# Design review: a nanobody against a Fibrobacter GIY-YIG protein

Target, a GIY-YIG domain-containing protein from Fibrobacter: MNNNYYVYILTNKYKTVFYTGVTNDLYRRTLEHKMKVNDGFSEKYNADCLVYYELFFNITDAIKREERLKRWKRKWKMELIEKFNPQWKDLFEEIGDACSVAGMTV

Starting nanobody: QVQLVESGGGLVQPRGSLRLSCAASGFISSLLIMSWYRQAPGKEREMVSTIMLAIGSPNYSDSVKGRFTISRDNAKNTVYLHMNSLKPEDTAVYYCNAGPFSRFPWGQGTQVTVSS

Predicted structure:
Amino acid sequence: MNNNYYVYILTNKYKTVFYTGVTNDLYRRTLEHKMKVNDGFSEKYNADCLVYYELFFNITDAIKREERLKRWKRKWKMELIEKFNPQWKDLFEEIGDACSVAGMTV
Amino acid sequence: QVQLVESGGGLVQPRGSLRLSCAASGFISSLLIMSWYRQAPGKEREMVSTIMLAIGSPNYSDSVKGRFTISRDNAKNTVYLHMNSLKPEDTAVYYCNAGPFSRFPWGQGTQVTVSS
């Protein structure tokens, strides 16, 4: 059985903070970030909006990509995100809806 | 609204090759991922290959790695799956869609049958 791995980017409302991570459960990991908002910092600095993700079948490739993206300049991350999410939507709701629909038909 | 149509399936002998096409009826450059799935009788639909549209980076499941190649033709708004060294275990209906969280309706798919 193959596992799916996701390299993802979170940002705050003002696009001043970018967090890059890797997970095998994008919905749960994003929810965990959202639950930690205001845990000692203002909302301005907490990154809880899912604005980008990439899928991998191999954890090693995902980790390599994560490490590269973490070192990218903010400008390069913004250009990547804008190409695929030009409205900077929080993709979390779309992931939740898709997971619910996929589980309903058994 | 984007519609995705699969084609290129057929009957092929073991170790044969086929090229599947996923043609888009609309603008697809805003999508993050385009993926190929397959579903064999009595089994769940599984993702076998994906391509990140921003960077053109392909990924493959272990079951097809080294035998299948995913690519995109920007001029035709089409994603291809080049299947080589086909095995009877590759027999399935093949579908394309916009990654694991897609809300696009599934198409009819294209049947690939590898004789045993």
């Amino acid at each position: 059985m193959n596992n799916n791995y996701y390299v993802y980017i979170l940002t705050n409302k003002y696009k001043t903070v970018f967090y890059t991570g890797v997970t095998n459960d994008l919905y749960r990991r994003t929810l965990e970030h959202k639950m930690k908002v205001n845990d000692g910092f203002s909302e301005k600095y907490n990154a809880d909006c899912l604005v980008y993700y990439e899928l991998f079948f191999n954890i090693t490739d995902a980790i390599k990509r994560e490490e590269r993206l973490k070192r990218w300049k903010r400008k390069w991350k913004m250009e990547l995100i804008e190409k695929f999410n030009p409205q900077w939507k929080d993709l979390f709701e779309e992931i939740g809806d898709a997971c619910s629909v996929a589980g309903m038909t058994v | 609204q984007v519609q995705l149509v699969e084609s290129g399936g057929g009957l092929v002998q073991p170790r044969g090759s086929l090229r599947l096409s996923c043609a888009a009826s609309g603008f697809i450059s805003s999508l993050l991922i385009m993926s190929w799935y397959r579903q064999a009788p009595g089994k769940e639909r599984e993702m076998v290959s994906t391509i990140m549209l921003a960077i053109g980076s392909p990924n493959y499941s272990d079951s097809v790695k080294g035998r299948f190649t995913i690519s995109r033709d920007n001029a035709k708004n089409t994603v291809y799956l080049h299947m080589n060294s086909l095995k009877p275990e590759d027999t399935a209906v093949y579908y394309c869609n916009a990654g694991p969280f897609s809300r696009f309706p599934w198409g009819q798919g294209t049947q690939v049958t590898v004789s045993s």

The site centred on the target strand from Tyr52 to Phe56, with nearby Tyr6, loop residue Phe57 and helical residues Leu26, Phe84, Ile95 and Ala98. The binder approached this largely hydrophobic surface with all three CDRs and part of its framework. Numbering runs sequentially along each chain, without an antibody scheme.

All complexes were modelled, and every binding outcome was predicted rather than measured. Each step was compared with the parent sequence, the best design up to that point.

## Step 1: L32H/M52W/R103Y

Carrying L32H/M52W/R103Y, the nanobody was predicted to bind far more weakly than the parent sequence. Binder Met52 had rested against target Tyr52 and Glu54, while binder Leu32 had no stable partner and Arg103 only grazed target Asp97. The variant could not be placed reliably. Tryptophan may have crowded the strand, but its effect was not isolated.

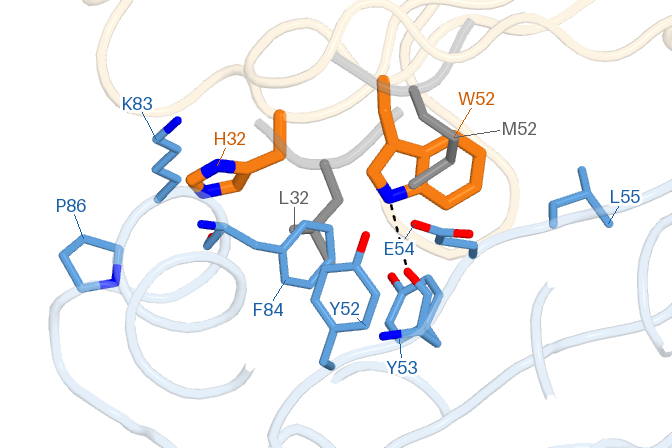
M52W and L32H near target Tyr52, Glu54 and Phe84, with old side chains gray, new ones orange and target residues blue. Throughout, dashed lines are the polar contacts of just the one model drawn; some don't hold up in repeat predictions, and the text doesn't count them.

## Step 2: S29P/T50M/L53I

With S29P/T50M/L53I present, the binder's modelled hold loosened. In CDR2, Thr50 had lain against target Phe57, whereas the longer methionine met target Leu55 instead. Binder Ala54 also lost target Phe84. Binder positions 29 and 53 made no lasting contact before or after, though they could have influenced loop shape.

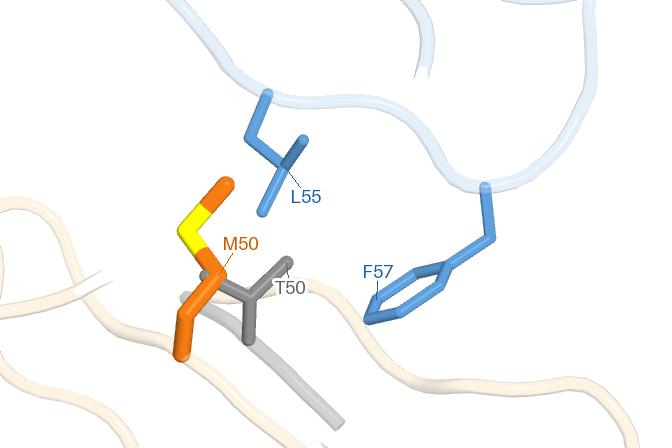
T50M beside target Leu55 and Phe57.

## Step 3: L32W/I55R/F101T

The L32W/I55R/F101T variant's predicted affinity decreased sharply. Phe101 in CDR3 had nestled among target Tyr6, Leu26, Tyr53, Ile95 and Ala98, a hydrophobic pocket that small, polar threonine would probably fill poorly. Binder Ile55 had only brushed target Glu54, Leu80 and Phe84. No dependable complex emerged, and any of the mutations could have contributed.

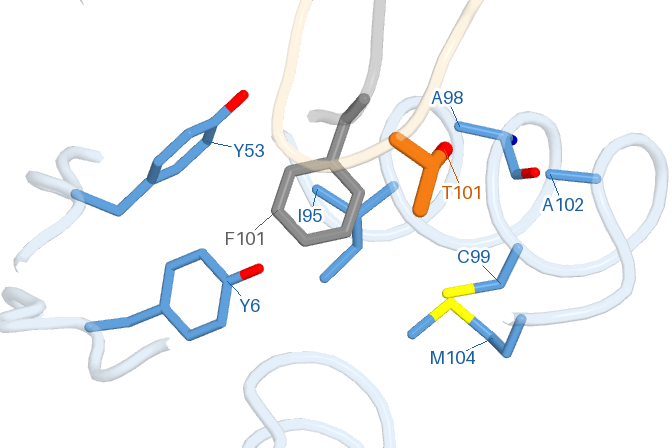
F101T among target Tyr6, Tyr53, Ile95 and Ala98.

## Step 4: S30E/T50S/F101L

The computed binding call for S30E/T50S/F101L was essentially no change, and the parent sequence stayed. Binder Leu101 kept target Tyr6, Tyr53 and Ile95 but gave up Leu26 and Ala98, apparently filling enough of the pocket. Binder Ser50 only skimmed target Leu55 and Phe57, and the new Glu30 found no partner. Binder Ile55 gained packing against target Glu54, while binder Ser61 and Pro100 lost target Phe57 and Tyr6, respectively.

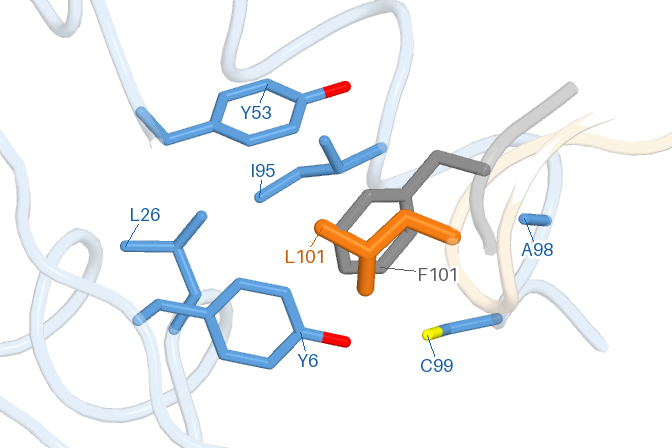
F101L among target Tyr6, Leu26, Tyr53 and Ile95.

## Step 5: F101V

For F101V, predicted binding deteriorated greatly relative to the parent sequence. This mutation alone left the binder without a credible placement. Valine is hydrophobic but short and branched at its beta carbon, so the comparison with leucine suggested that the pocket also required reach and a suitable shape.

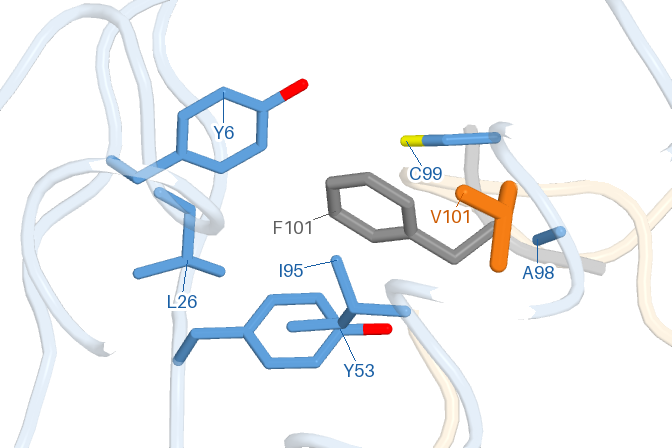
F101V laid onto the earlier design's pose, near target Tyr6, Leu26, Tyr53 and Ile95.

## Step 6: S29A/N59L

Carrying S29A/N59L, the nanobody was expected to be a much weaker binder. Asn59 in CDR2 had hydrogen-bonded to the backbone of target Leu55 and lain against Phe56 and Phe57. A leucine side chain cannot make that bond, and the model settled on no reliable arrangement. Because binder Ser29 had no stable contact, N59L was the likelier cause.

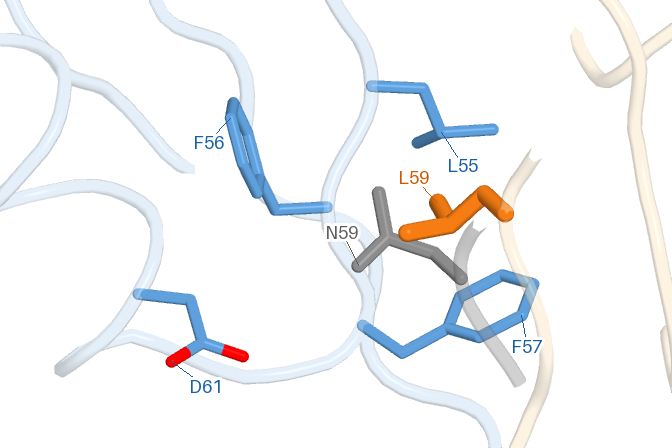
N59L beside target Leu55, Phe56 and Phe57.

## Step 7: L31M/L53M

With L31M/L53M in place, the binder's predicted hold tightened, and the variant became the parent sequence. Leu31 in CDR1 had grazed target Phe84, but neither new methionine touched the target consistently. Framework Met47 gained a backbone hydrogen bond to target Asn2, while binder Ala54 lost its packing against target Phe84. These contacts did not clearly explain the gain.

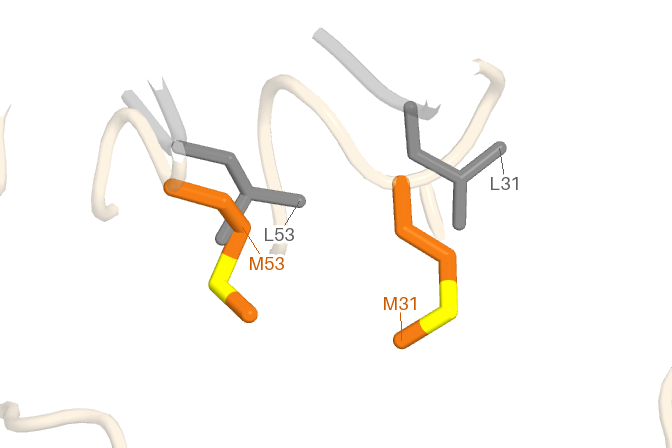
L31M/L53M with the old binder laid onto the new pose and no target residue close enough to draw.

## Step 8: P100I

The P100I variant's computed affinity fell steeply. Pro100 in CDR3 had sat against target Tyr6 and Leu55, and with isoleucine no trustworthy complex formed. Proline restricts the backbone, so it may have both supplied compact packing and aimed neighbouring Phe101 into its pocket.

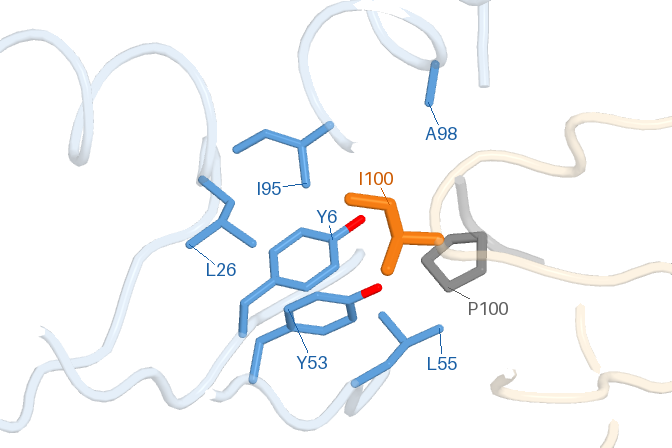
P100I near target Tyr6, Tyr53 and Leu55.

## Step 9: S57T/P100L

The prediction for S57T/P100L was a large loss of binding. Ser57 in CDR2 had no regular partner, whereas replacing Pro100 again removed the ring that met target Tyr6 and Leu55. The variant's placement was uncertain. The result fitted a need for proline, although S57T could not be excluded.

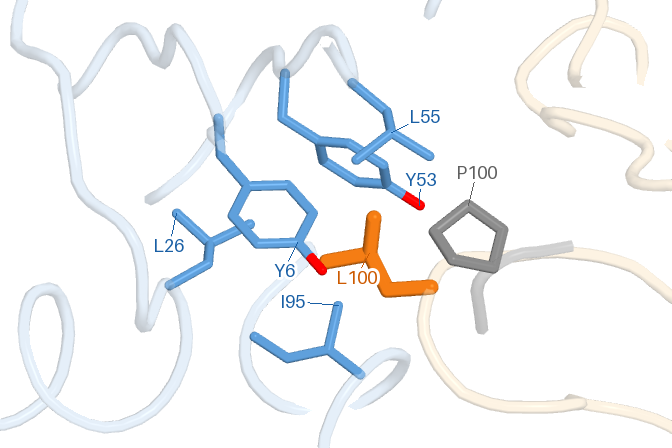
P100L near target Tyr6, Leu26 and Leu55.

## Step 10: I33M/M52N/I55N

For I33M/M52N/I55N, modelled binding deteriorated markedly. In CDR1, Met33 kept target Tyr53 and added Glu54, Leu55 and Phe84. Binder Asn52, however, traded packing against target Tyr52, Glu54 and Phe84 for a hydrogen bond to Tyr52. Binder position 55 lost its contact with target Lys83, and framework Lys65 lost a salt bridge to target Asp61. Removing hydrophobic bulk from CDR2 plausibly outweighed the added contacts.

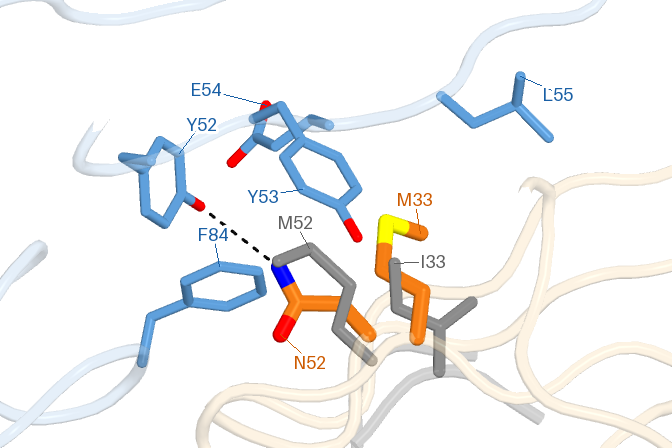
M52N and I33M beside target Tyr52, Tyr53, Glu54, Leu55 and Phe84.

## Step 11: M52Y/N59E

Carrying M52Y/N59E, the nanobody was predicted to bind far less well. No convincing complex remained to inspect. Tyrosine may have been too bulky where binder Met52 had met target Tyr52, Glu54 and Phe84. Glutamate, meanwhile, lacks the amide with which binder Asn59 could donate a hydrogen bond to the target's Leu55 backbone.

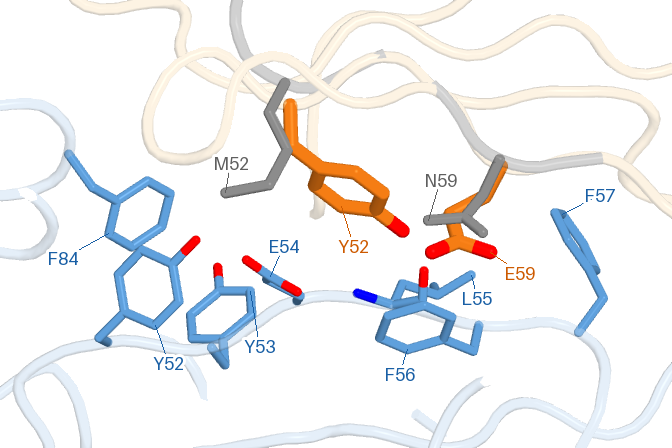
M52Y/N59E laid onto the earlier design's pose, near target Tyr52, Glu54, Leu55 and Phe57.

## Step 12: L32Q/A54V/F101I

With L32Q/A54V/F101I present, the binder's expected hold loosened severely. Its position on the target was unresolved. Binder Leu32 and Ala54 had contributed little direct contact, which pointed toward the loss of Phe101. Isoleucine shares beta branching with valine and threonine, a shape that seemed ill suited to the pocket.

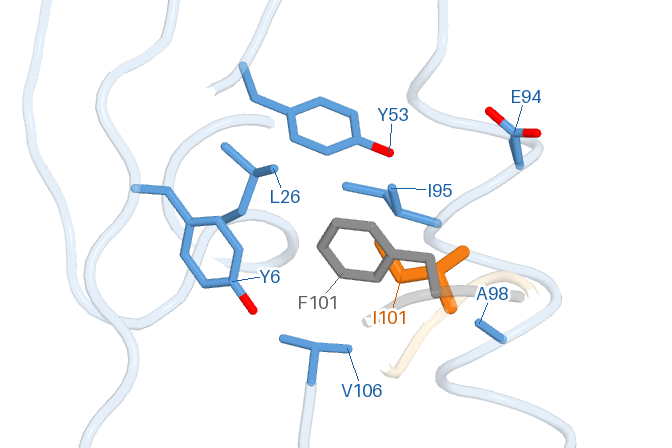
F101I laid onto the earlier design's pose, among target Tyr6, Leu26, Tyr53 and Ile95.

## Step 13: L32R/M52L/S57N

The L32R/M52L/S57N variant's predicted affinity increased, and it became the parent sequence. Where Leu32 had lacked a partner, binder Arg32 formed a salt bridge with target Glu94, hydrogen-bonded to the Phe84 backbone and lay along Phe84 and Leu91. Arginine's long stem and charged tip suited this mixed surface. Binder Asn57 added a hydrogen bond to target Glu54, the only packing partner that binder Leu52 retained.

The pose also shifted, bringing binder Thr50 against target Leu55 and binder Ile55 against target Tyr52 and Leu80, while the bond to target Asn2 disappeared. No single mutation could be credited.

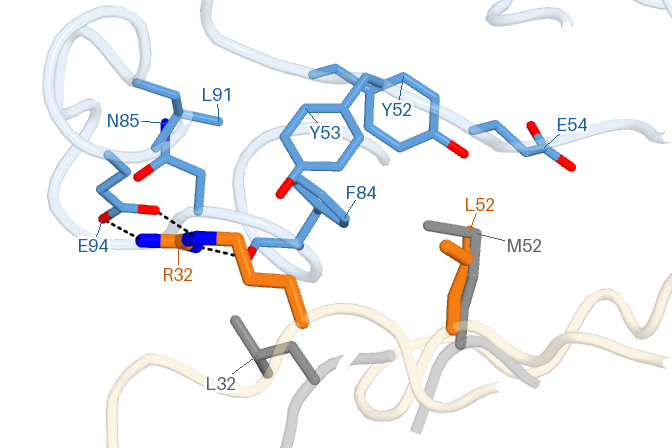
M52L and L32R near target Glu54, Phe84, Leu91 and Glu94.

## Step 14: I33W

The computed call for I33W was no appreciable change in binding, and the mutation was not kept. Binder Trp33 extended beyond target Tyr53 to Glu54, Leu55 and Phe84. However, binder Arg32 lost target Leu91, and binder Thr50 lost target Leu55 and Phe57. The larger ring apparently gained packing at its neighbours' expense.

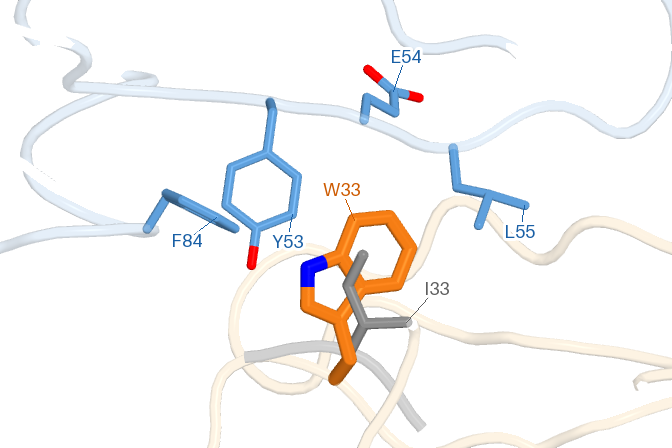
I33W beside target Tyr53, Glu54, Leu55 and Phe84.

## Step 15: R32Q/F101Y/S102D

For R32Q/F101Y/S102D, predicted binding fell far below that of the parent sequence. Binder Gln32 kept none of arginine's contacts. Binder Tyr101 hydrogen-bonded to the backbone of target Tyr27 and stayed against Ile95, but left Tyr6, Leu26 and Tyr53, perhaps to satisfy its hydroxyl. Binder Asp102 found no partner. New packing elsewhere, including binder Met31 against target Phe84 and Asn85, evidently did not compensate.

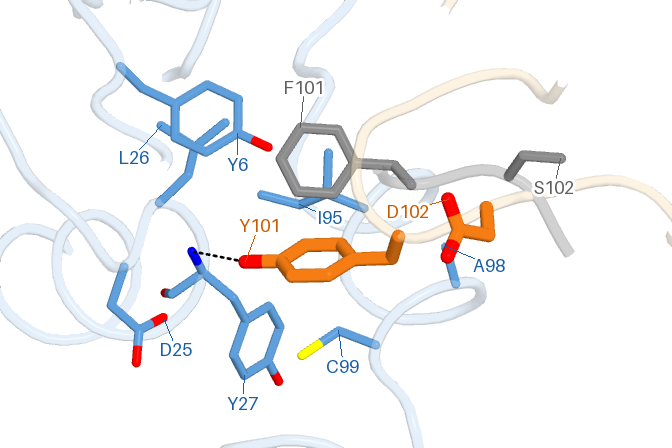
F101Y and S102D near target Tyr6, Tyr27, Ile95 and Ala98.

## Step 16: P58A

Carrying P58A, the nanobody was predicted to be a stronger binder, and the mutation was kept. Neither residue at this CDR2 position engaged the target steadily, so contacts offered no explanation. Releasing proline's constraint may have helped the flanking Asn57 and Asn59 settle against the target strand.

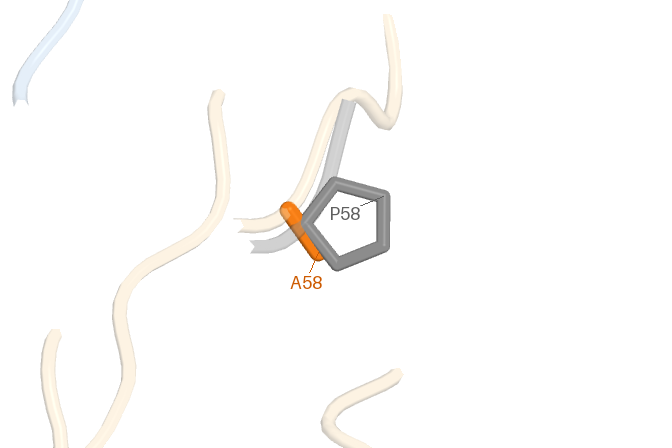
P58A, with no target residue close enough to draw.

## The final design

The best design came from step 16 and carried L31M/L32R/M52L/L53M/S57N/P58A. It was predicted to bind far better than the starting nanobody, and its interface was modelled with confidence.

Final sequence: QVQLVESGGGLVQPRGSLRLSCAASGFISSMRIMSWYRQAPGKEREMVSTILMAIGNANYSDSVKGRFTISRDNAKNTVYLHMNSLKPEDTAVYYCNAGPFSRFPWGQGTQVTVSS

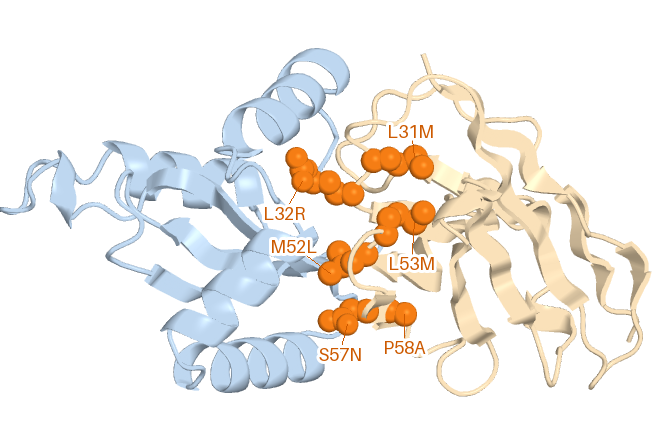
The whole final complex, with the target pale blue, the binder pale orange and side chains that differ from the start as orange spheres.

## What this target wants from a binder

The predictions favored a hydrophobic CDR3 anchor, with Pro100 against target Tyr6 and Leu55, and binder Phe101 among target Tyr6, Leu26, Tyr53 and Ile95. Single mutations supported the importance of both positions. Leucine appeared tolerable at 101.

Along the target strand, the favored CDR2 combined nonpolar, nonaromatic side chains at 52 and 55 with amides at 57 and 59, which hydrogen-bonded to target Glu54 and the Leu55 backbone. Binder Thr50 covered target Leu55 and Phe57, and alanine was preferred to proline at binder position 58. In CDR1, Ile33 sufficed against target Tyr53, while binder Arg32 reached target Phe84 and Glu94. Framework Met47, Asp62 and Lys65 added polar links to target Asn2, Asn58 and Asp61, respectively, but were never varied.

The predictions argued most directly against replacing binder Pro100 or shortening Phe101 to valine. With less certainty, because the mutations came in groups, they also disfavored threonine, isoleucine or tyrosine at 101, aromatics or asparagine at 52, polar residues at 55, and giving up Asn59 or Arg32.